# Fitting a helical minibinder to a pentatricopeptide repeat protein

The chemical problem at this site was to cover a mixed surface, where greasy helical side chains lay beside acidic residues and loops with exposed backbone. Burying the greasy parts can favor binding, but polar groups that lose their water need new partners. The target was pentatricopeptide repeat-containing protein At3g16010-like from lamiids, possibly just one domain of it, and the binder was a 74-residue design with two helices.

Target sequence: MILMLGKSSNIEMAEQLFGEIEKEVLWPDTRTYTAVIGAYFRVKMIEKAMESYESMKGSGCVPDKLTFRILIKNLQKAGEKELIATVKKDCLSYIEYPEKFLEEVEKTYPKRRLLNVV

Starting binder: SKRKRALRKRIKRLKKNKKAAKKLLARALKQQGRILRKQLGPGEFKRAMKRLKKISAEILRKMDAQIARTKAQL

The two are predicted to dock like this:
């Protein structure tokens, strides 16, 4: 049985339509993709994280320094040497002074030495 | 540079998408206007349409902000 809820119900349905349109037309940007990539790494879904990275590039979103930090740090933790090499190659295309950036990324976390002092 | 080329392409795509979204929103407003006019009194209809137009304008403002943020990366 379909019940009409009255005038306010119809206004709410119209507002829902506009909410659906918003979801369709506001495309993800670099910040959105970077957050999604980080979220997949947090749950150890490396393949999904890399799929999101490829989607980011395919949509015309430009990876930035934060994107590459997240990729490199998490791929290092996972031991994914070949994916790291691929991502570092992309840095040459997207990052100004990529060699300096890559040195800084690999240097920045000496704190992991505390975890290895056992 | 590949970075600047990618950014310019994305700005172009975002602008195209905004034009399409503006047309879609205008069509949705007309369709909902026809429905709500039959169901609401004149005062209620006017207020409902003002609210829907405000929502539509906010969506377009968010799209403009997205274009502006992408341009700022150049």
């Amino acid at each position: 049985m379909i019940l009409m809820l009255g005038k306010s119900s119809n206004i709410e349905m119209a507002e829902q339509l506009f909410g659906e349109i918003e979801k369709e037309v506001l495309w993800p940007d670099t910040r959105t993709y970077t957050a999604v990539i980080g979220a997949y790494f947090r749950v150890k879904m490396i393949e999904k994280a890399m799929e999101s990275y490829e989607s980011m590039k395919g949509s015309g979103c430009v990876p930035d320094k934060l994107t590459f930090r997240i990729l490199i740090k998490n791929l290092q933790k996972a031991g994914e040497k070949e994916l790291i090499a691929t991502v570092k190659k992309d840095c040459l295309s997207y990052i100004e002074y990529p060699e300096k950036f890559l040195e800084e990324v690999e240097k920045t976390y000496p704190k992991r030495r505390l975890l290895n002092v056992v | 540079s590949k970075r600047k080329r990618a950014l310019r392409k994305r700005i172009k795509r975002l602008k195209k998408n905004k034009k399409a979204a503006k047309k879609l929103l205008a069509r949705a407003l007309k369709q909902q206007g026809r429905i709500l006019r039959k169901q609401l009194g004149p005062g209620e209809f006017k207020r409902a349409m003002k609210r829907l137009k405000k929502i539509s304008a906010e969506i377009l403002r968010k799209m403009d902000a997205q274009i502006a943020r992408t341009k700022a990366q150049l």

All structures and outcomes here are computational predictions, and none comes from an assay. Each variant was made from the baseline, meaning the best design up to that point, and compared with it.

## Along the binder's first helix

L7P gave a large predicted loss. The binder's Leu7 had rested against target Val62, and proline still reached that residue. The likelier problem was the backbone: proline lacks the amide hydrogen needed for helical hydrogen bonding and could have distorted helix 1.

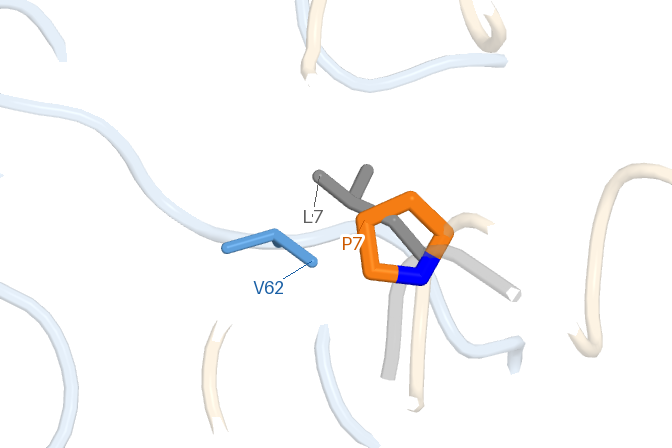
L7P beside target Val62, with the old side chain gray, the new one orange and target residues blue, as in all the close-ups. Each close-up shows one of several predicted models, with close polar atoms joined by dashes; some don't hold up in repeat predictions, and the text doesn't count them.

Combining N17R with S56A led to a predicted loss. The binder's Asn17 had hydrogen-bonded to the backbone of target Val25 and leaned against target Trp27. Arginine kept that bond and added one to the target's Glu24 backbone, but gave up the tryptophan. In helix 2, alanine touched target Phe18 as Ser56 had. Losing the Trp27 contact may have mattered, though neither mutation was tested alone.

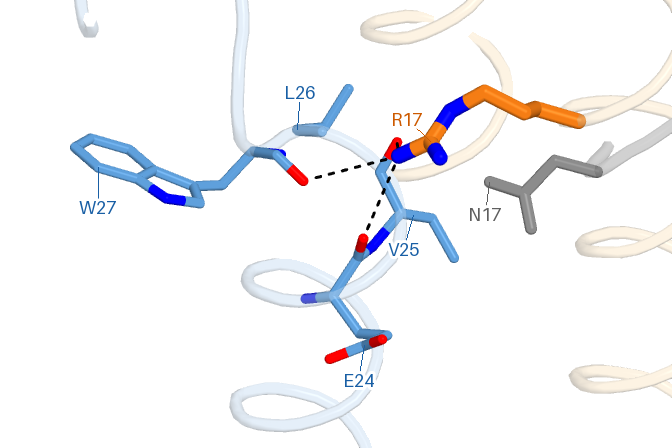
N17R with target Glu24, Val25, Leu26 and Trp27.

The pair L25A and L36V produced a large predicted loss. The binder's Leu25 had covered target Phe18 and Ile21, whereas alanine only grazed Phe18. Valine preserved Leu36's contact with target Asn10. Other contacts shifted too, with binder Ile59 reaching Phe18 and binder Arg69 moving off target Arg31. Underfilling the hydrophobic patch was a plausible cause, but valine's poor helix propensity could have contributed.

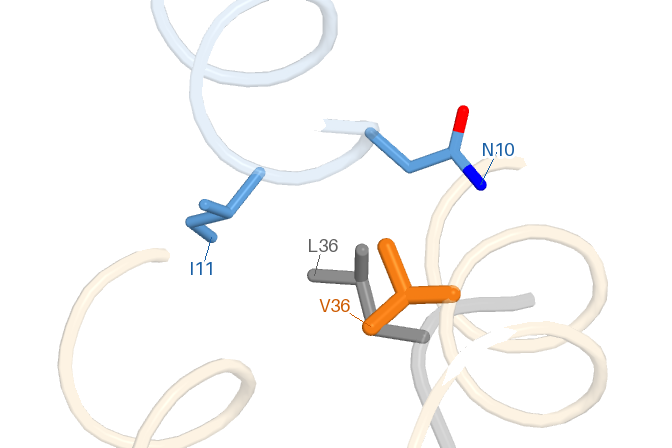
L36V with target Asn10 and Ile11.

## The N-terminus and the Val25 patch

K2Y brought a predicted gain and became the baseline. The binder's Lys2 had only brushed target Ser93 and Tyr94, while tyrosine settled against both. A broad, fairly rigid ring probably covered this edge of the site better than a flexible charged chain, and its hydroxyl could remain in water.

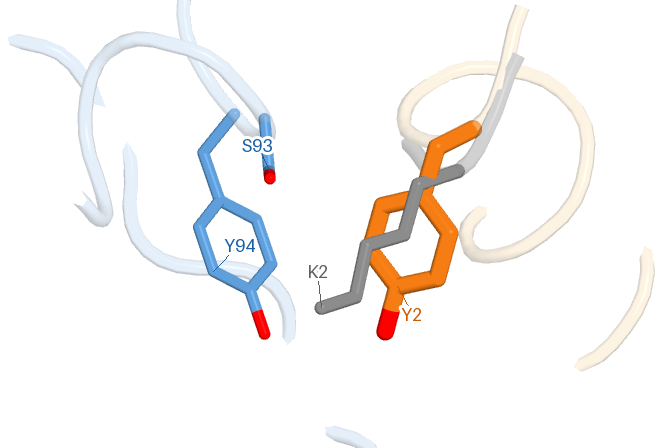
K2Y with target Ser93 and Tyr94.

With M63S, the predicted loss was large. The binder's Met63, in helix 2, had lain against target Val25, but serine made only glancing contact with target Leu26. Distant contacts also changed: binder Arg10 picked up target Cys61, while a salt bridge from binder Arg3 to target Glu96 disappeared, as did contacts from binder Leu14 and Gln73. Methionine's long nonpolar chain apparently helped seat the whole binder.

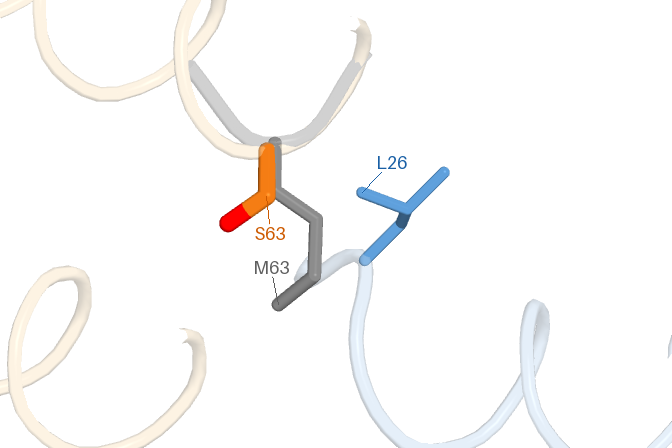
M63S near target Leu26, with the old binder laid onto the new pose.

N17M together with A28I resulted in a large predicted loss. The complex could no longer be modelled reliably, so the new contacts were unknown. Methionine could not reproduce the side-chain hydrogen bond from binder Asn17 to the target's Val25 backbone. Isoleucine added branched bulk where binder Ala28 had sat against target Phe18. Either change could have been responsible.

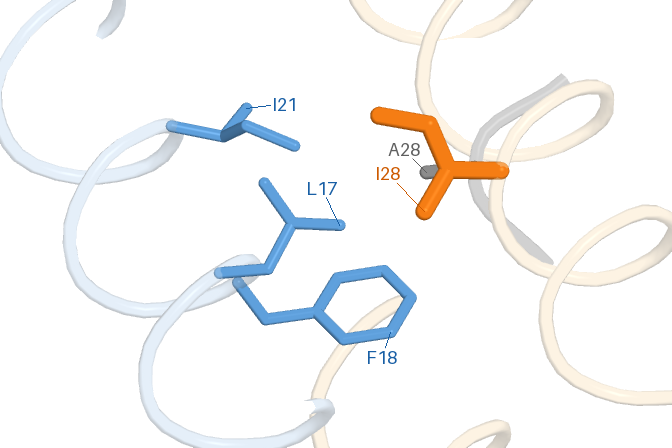
A28I with target Leu17, Phe18 and Ile21.

A large predicted loss followed L25H, which also left the binder's placement uncertain. Here the binder's Leu25 was changed alone, so the position itself was clearly sensitive. Histidine's flat, polar ring was presumably a poor substitute for leucine against target Phe18 and Ile21. This agreed with the earlier alanine variant in suggesting a need for sufficient nonpolar volume.

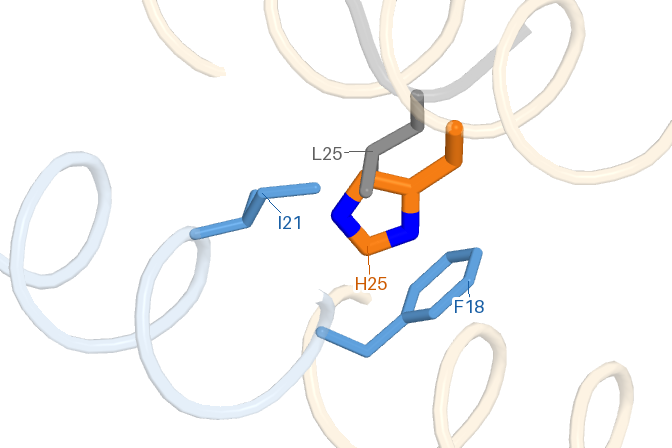
L25H with target Phe18 and Ile21.

A21F came out as a large predicted loss. Both the binder's original Ala21 and the phenylalanine touched target Val25, so the contacts alone did not explain it. One reading was that a methyl group already filled the available space, and a ring strained the fit without finding another partner.

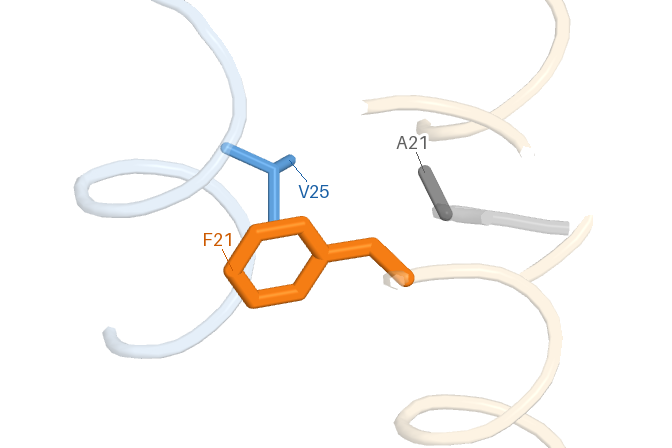
A21F beside target Val25.

## The target's loops

Introducing R10K and R13E together yielded a predicted gain, and both joined Tyr2 in the baseline. The binder's Arg10 had hydrogen-bonded to the backbone of target Pro28 and Ser59. Lysine kept the Ser59 bond and lay against target Gly60. At binder position 13, glutamate retained arginine's contact with target Trp27 but dropped its bond to the Ser59 backbone.

The design thus improved despite giving up hydrogen bonds. Replacing neighboring arginines with a lysine and a glutamate may have eased repulsion and stabilized the helix, although the credit could not be divided between them.

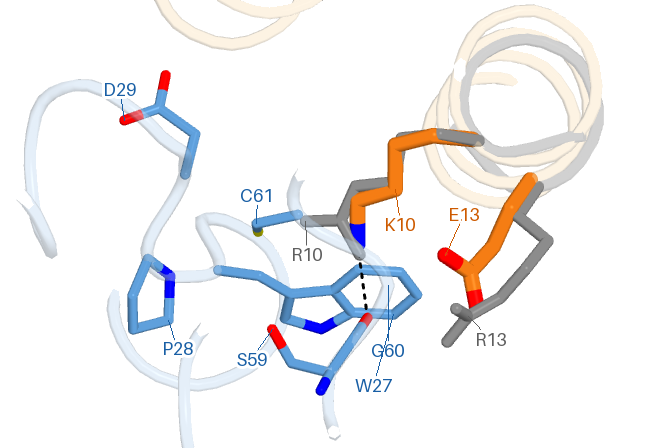
R10K and R13E with target Trp27, Pro28, Asp29, Ser59, Gly60 and Cys61.

R3E plus E13Q caused a large predicted loss, with no dependable model of the bound state. The binder's Arg3 had lain along target Tyr94 and formed a salt bridge with target Glu96, so glutamate there would bring like charges together. That looked more disruptive than swapping binder Glu13 for a similarly sized amide beside target Trp27, but the pairing left this unproven.

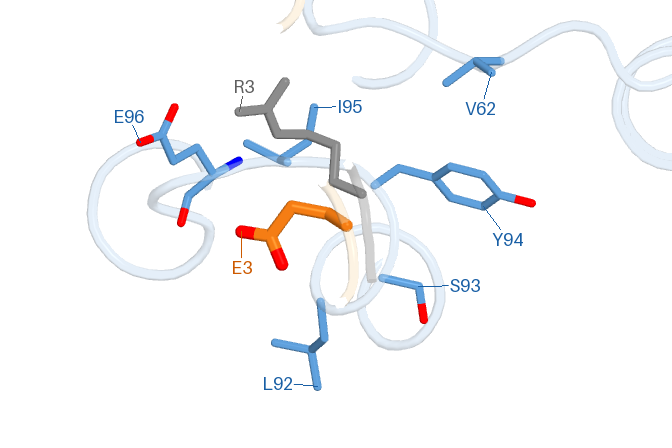
R3E with target Val62, Leu92, Ser93, Tyr94, Ile95 and Glu96.

## The helical face around Ile11 and Phe18

The prediction was essentially unchanged for L36Y with E44D, and the baseline stayed. Tyrosine exchanged binder Leu36's contact with target Asn10 for contacts with target Ile11 and Ala14, while binder Gln32 lost touch with target Leu17. Neither glutamate nor aspartate at binder position 44 engaged the target consistently. This end of the site seemed able to rearrange without much net effect.

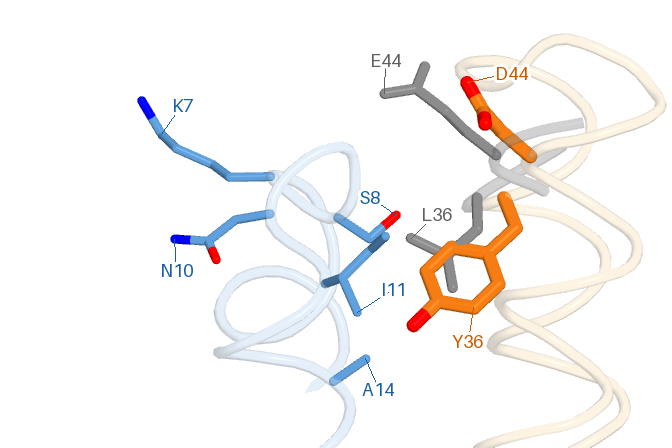
L36Y and E44D with target Lys7, Ser8, Asn10, Ile11 and Ala14.

L24W incurred a large predicted loss. The binder's Leu24 had fitted against target Ile21, and with tryptophan no trustworthy binding arrangement emerged. The indole was probably too bulky, echoing the phenylalanine one helical turn away at binder position 21.

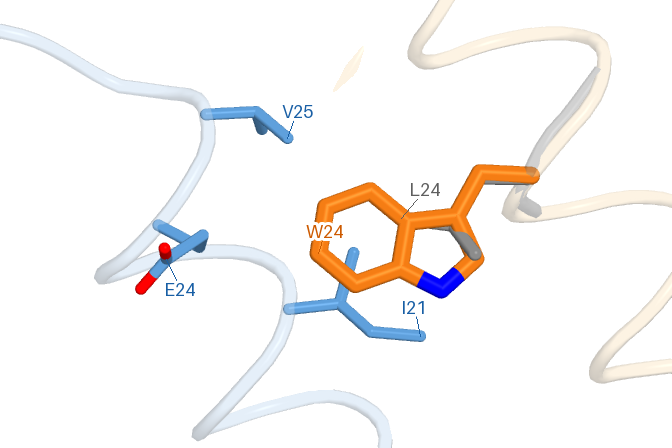
L24W with target Ile21, Glu24 and Val25, the variant laid onto the earlier design's pose.

L36M made no appreciable difference to the prediction and was not kept. Methionine gave up binder Leu36's contact with target Asn10 and only skimmed target Ile11. As with tyrosine, leaving Asn10 cost little, suggesting that this contact contributed little.

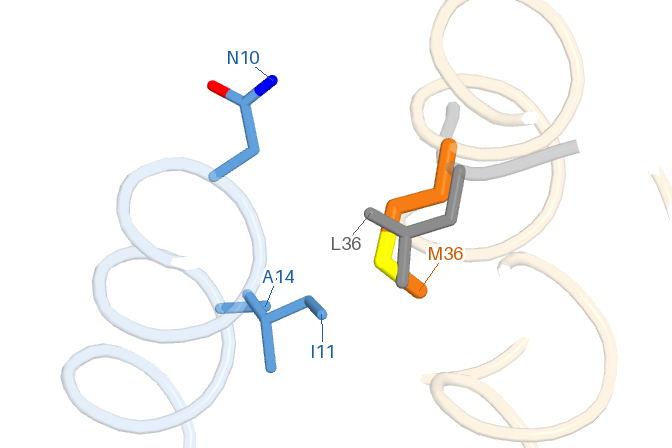
L36M with target Asn10, Ile11 and Ala14.

S56M was likewise predicted to be neutral, so serine stayed. Both side chains touched target Phe18. With methionine present, binder Leu52 lost its contact with that ring and binder Leu36 gained one with target Ile11. The longer chain may simply have taken over surface that a neighbor already covered.

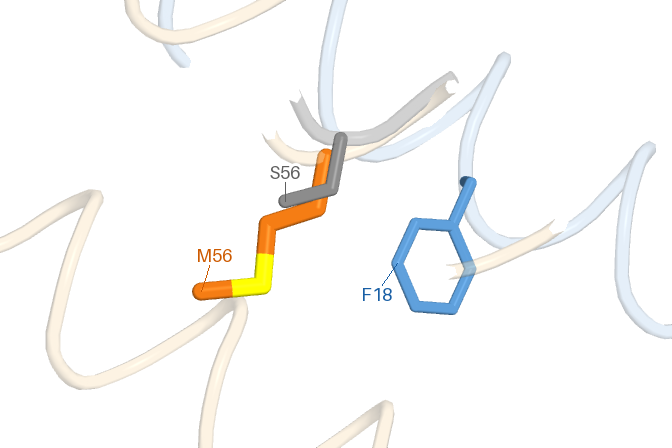
S56M beside target Phe18.

## Charges and packing across the site

For R69E the result was a large predicted loss, and the binder could not be placed with confidence. Its Arg69 had formed a salt bridge with target Asp29 while lying against target Arg31, despite their shared charge. Glutamate might in principle have paired with Arg31, but it would also have faced Asp29. The outcome suggested that complementing the aspartate mattered more.

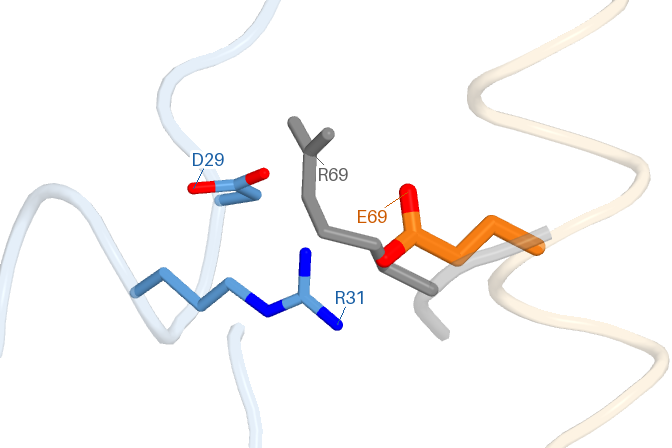
R69E with target Asp29 and Arg31.

A6V registered neither a predicted gain nor a loss and was left behind. The binder's Ala6 had hardly reached target Val62, whereas valine contacted both Val62 and target Gly60. Binder Lys10 lost its own contact with Gly60, however, so the two changes may have cancelled.

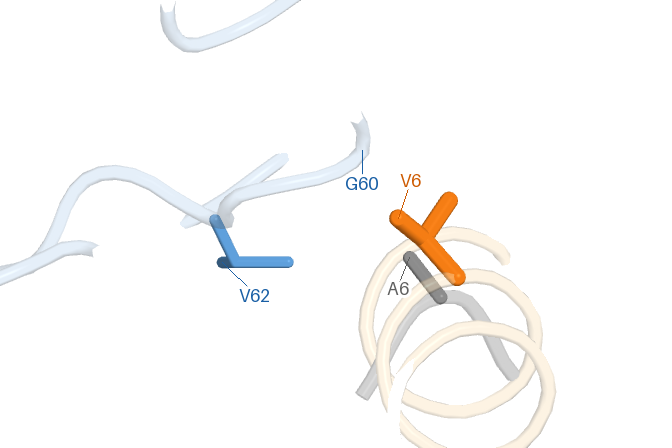
A6V with target Gly60 and Val62.

E13D combined with L25K showed a large predicted loss. Shortening the binder's Glu13 to aspartate left little contact with target Trp27. Lysine still lay against target Phe18 and Ile21, as binder Leu25 had, but brought a charge to a hydrophobic patch. The cost of shielding that charge from water would fit the other results at position 25, though the aspartate could also have hurt.

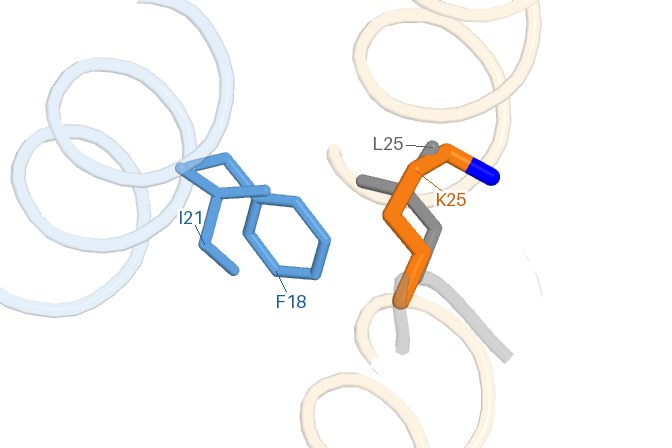
L25K with target Phe18 and Ile21.

Q39L with E44Y gave a large predicted loss. Leucine made fuller contact with target Asn10 than binder Gln39 had, and tyrosine, like binder Glu44, found no consistent partner on the target. Far away, the salt bridge between binder Arg3 and target Glu96 disappeared. The local contacts did not account for the outcome, and neither mutation could be singled out.

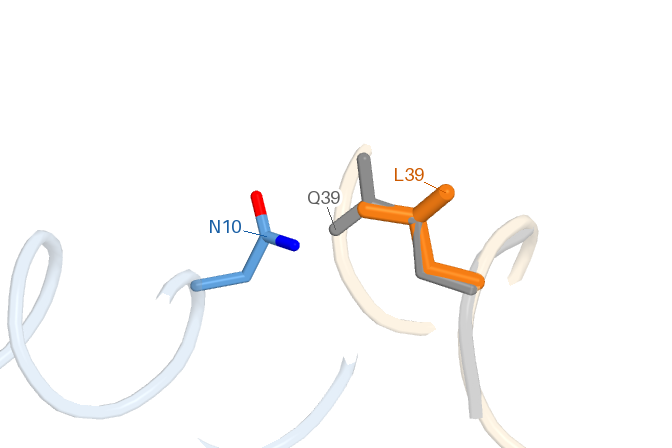
Q39L beside target Asn10, with the old binder laid onto the new pose.

## The whole interface

The best design carried K2Y, R10K and R13E. Together they amounted to a large predicted gain over the start, with a confidently modelled interface.

Final binder: SYRKRALRKKIKELKKNKKAAKKLLARALKQQGRILRKQLGPGEFKRAMKRLKKISAEILRKMDAQIARTKAQL

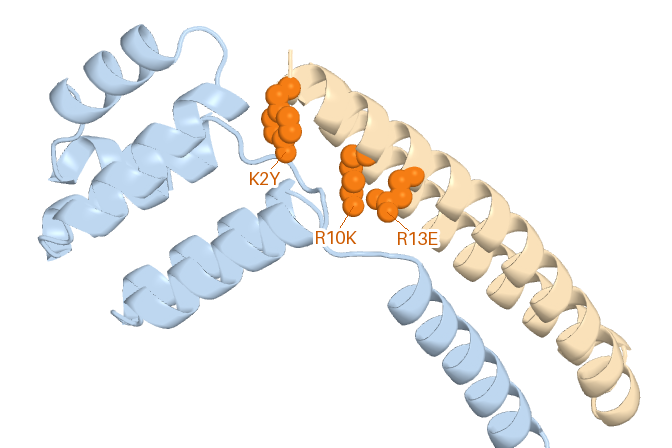
The final complex, with the target pale blue, the binder pale orange and the side chains that differ from the start as orange spheres.

The predictions favored a closely fitted nonpolar center over target Phe18, Ile21, Val25 and Leu26. On the binder, that meant leucines at 24 and 25, a small residue at 21 and methionine's long chain at 63. Binder Ala28, Leu29, Leu52 and Ile55 also surrounded Phe18, although none was tested alone.

Around that center, the predictions favored a binder aromatic at position 2 against target Ser93 and Tyr94, and a positive charge at 69 facing target Asp29. Paired mutations gave less direct support for binder Arg3 near target Glu96, binder Asn17 bonding to the target's Val25 backbone, and binder Lys10 with Glu13 beside target Ser59 and Trp27.

Binder positions 6, 36 and 56 accepted some other side chains without predicted benefit. The changes to avoid, on these predictions, were proline within helix 1, bulky rings at binder positions 21 and 24, small or polar replacements at 25 and 63, and acidic side chains facing the target's Asp29 or, probably, Glu96.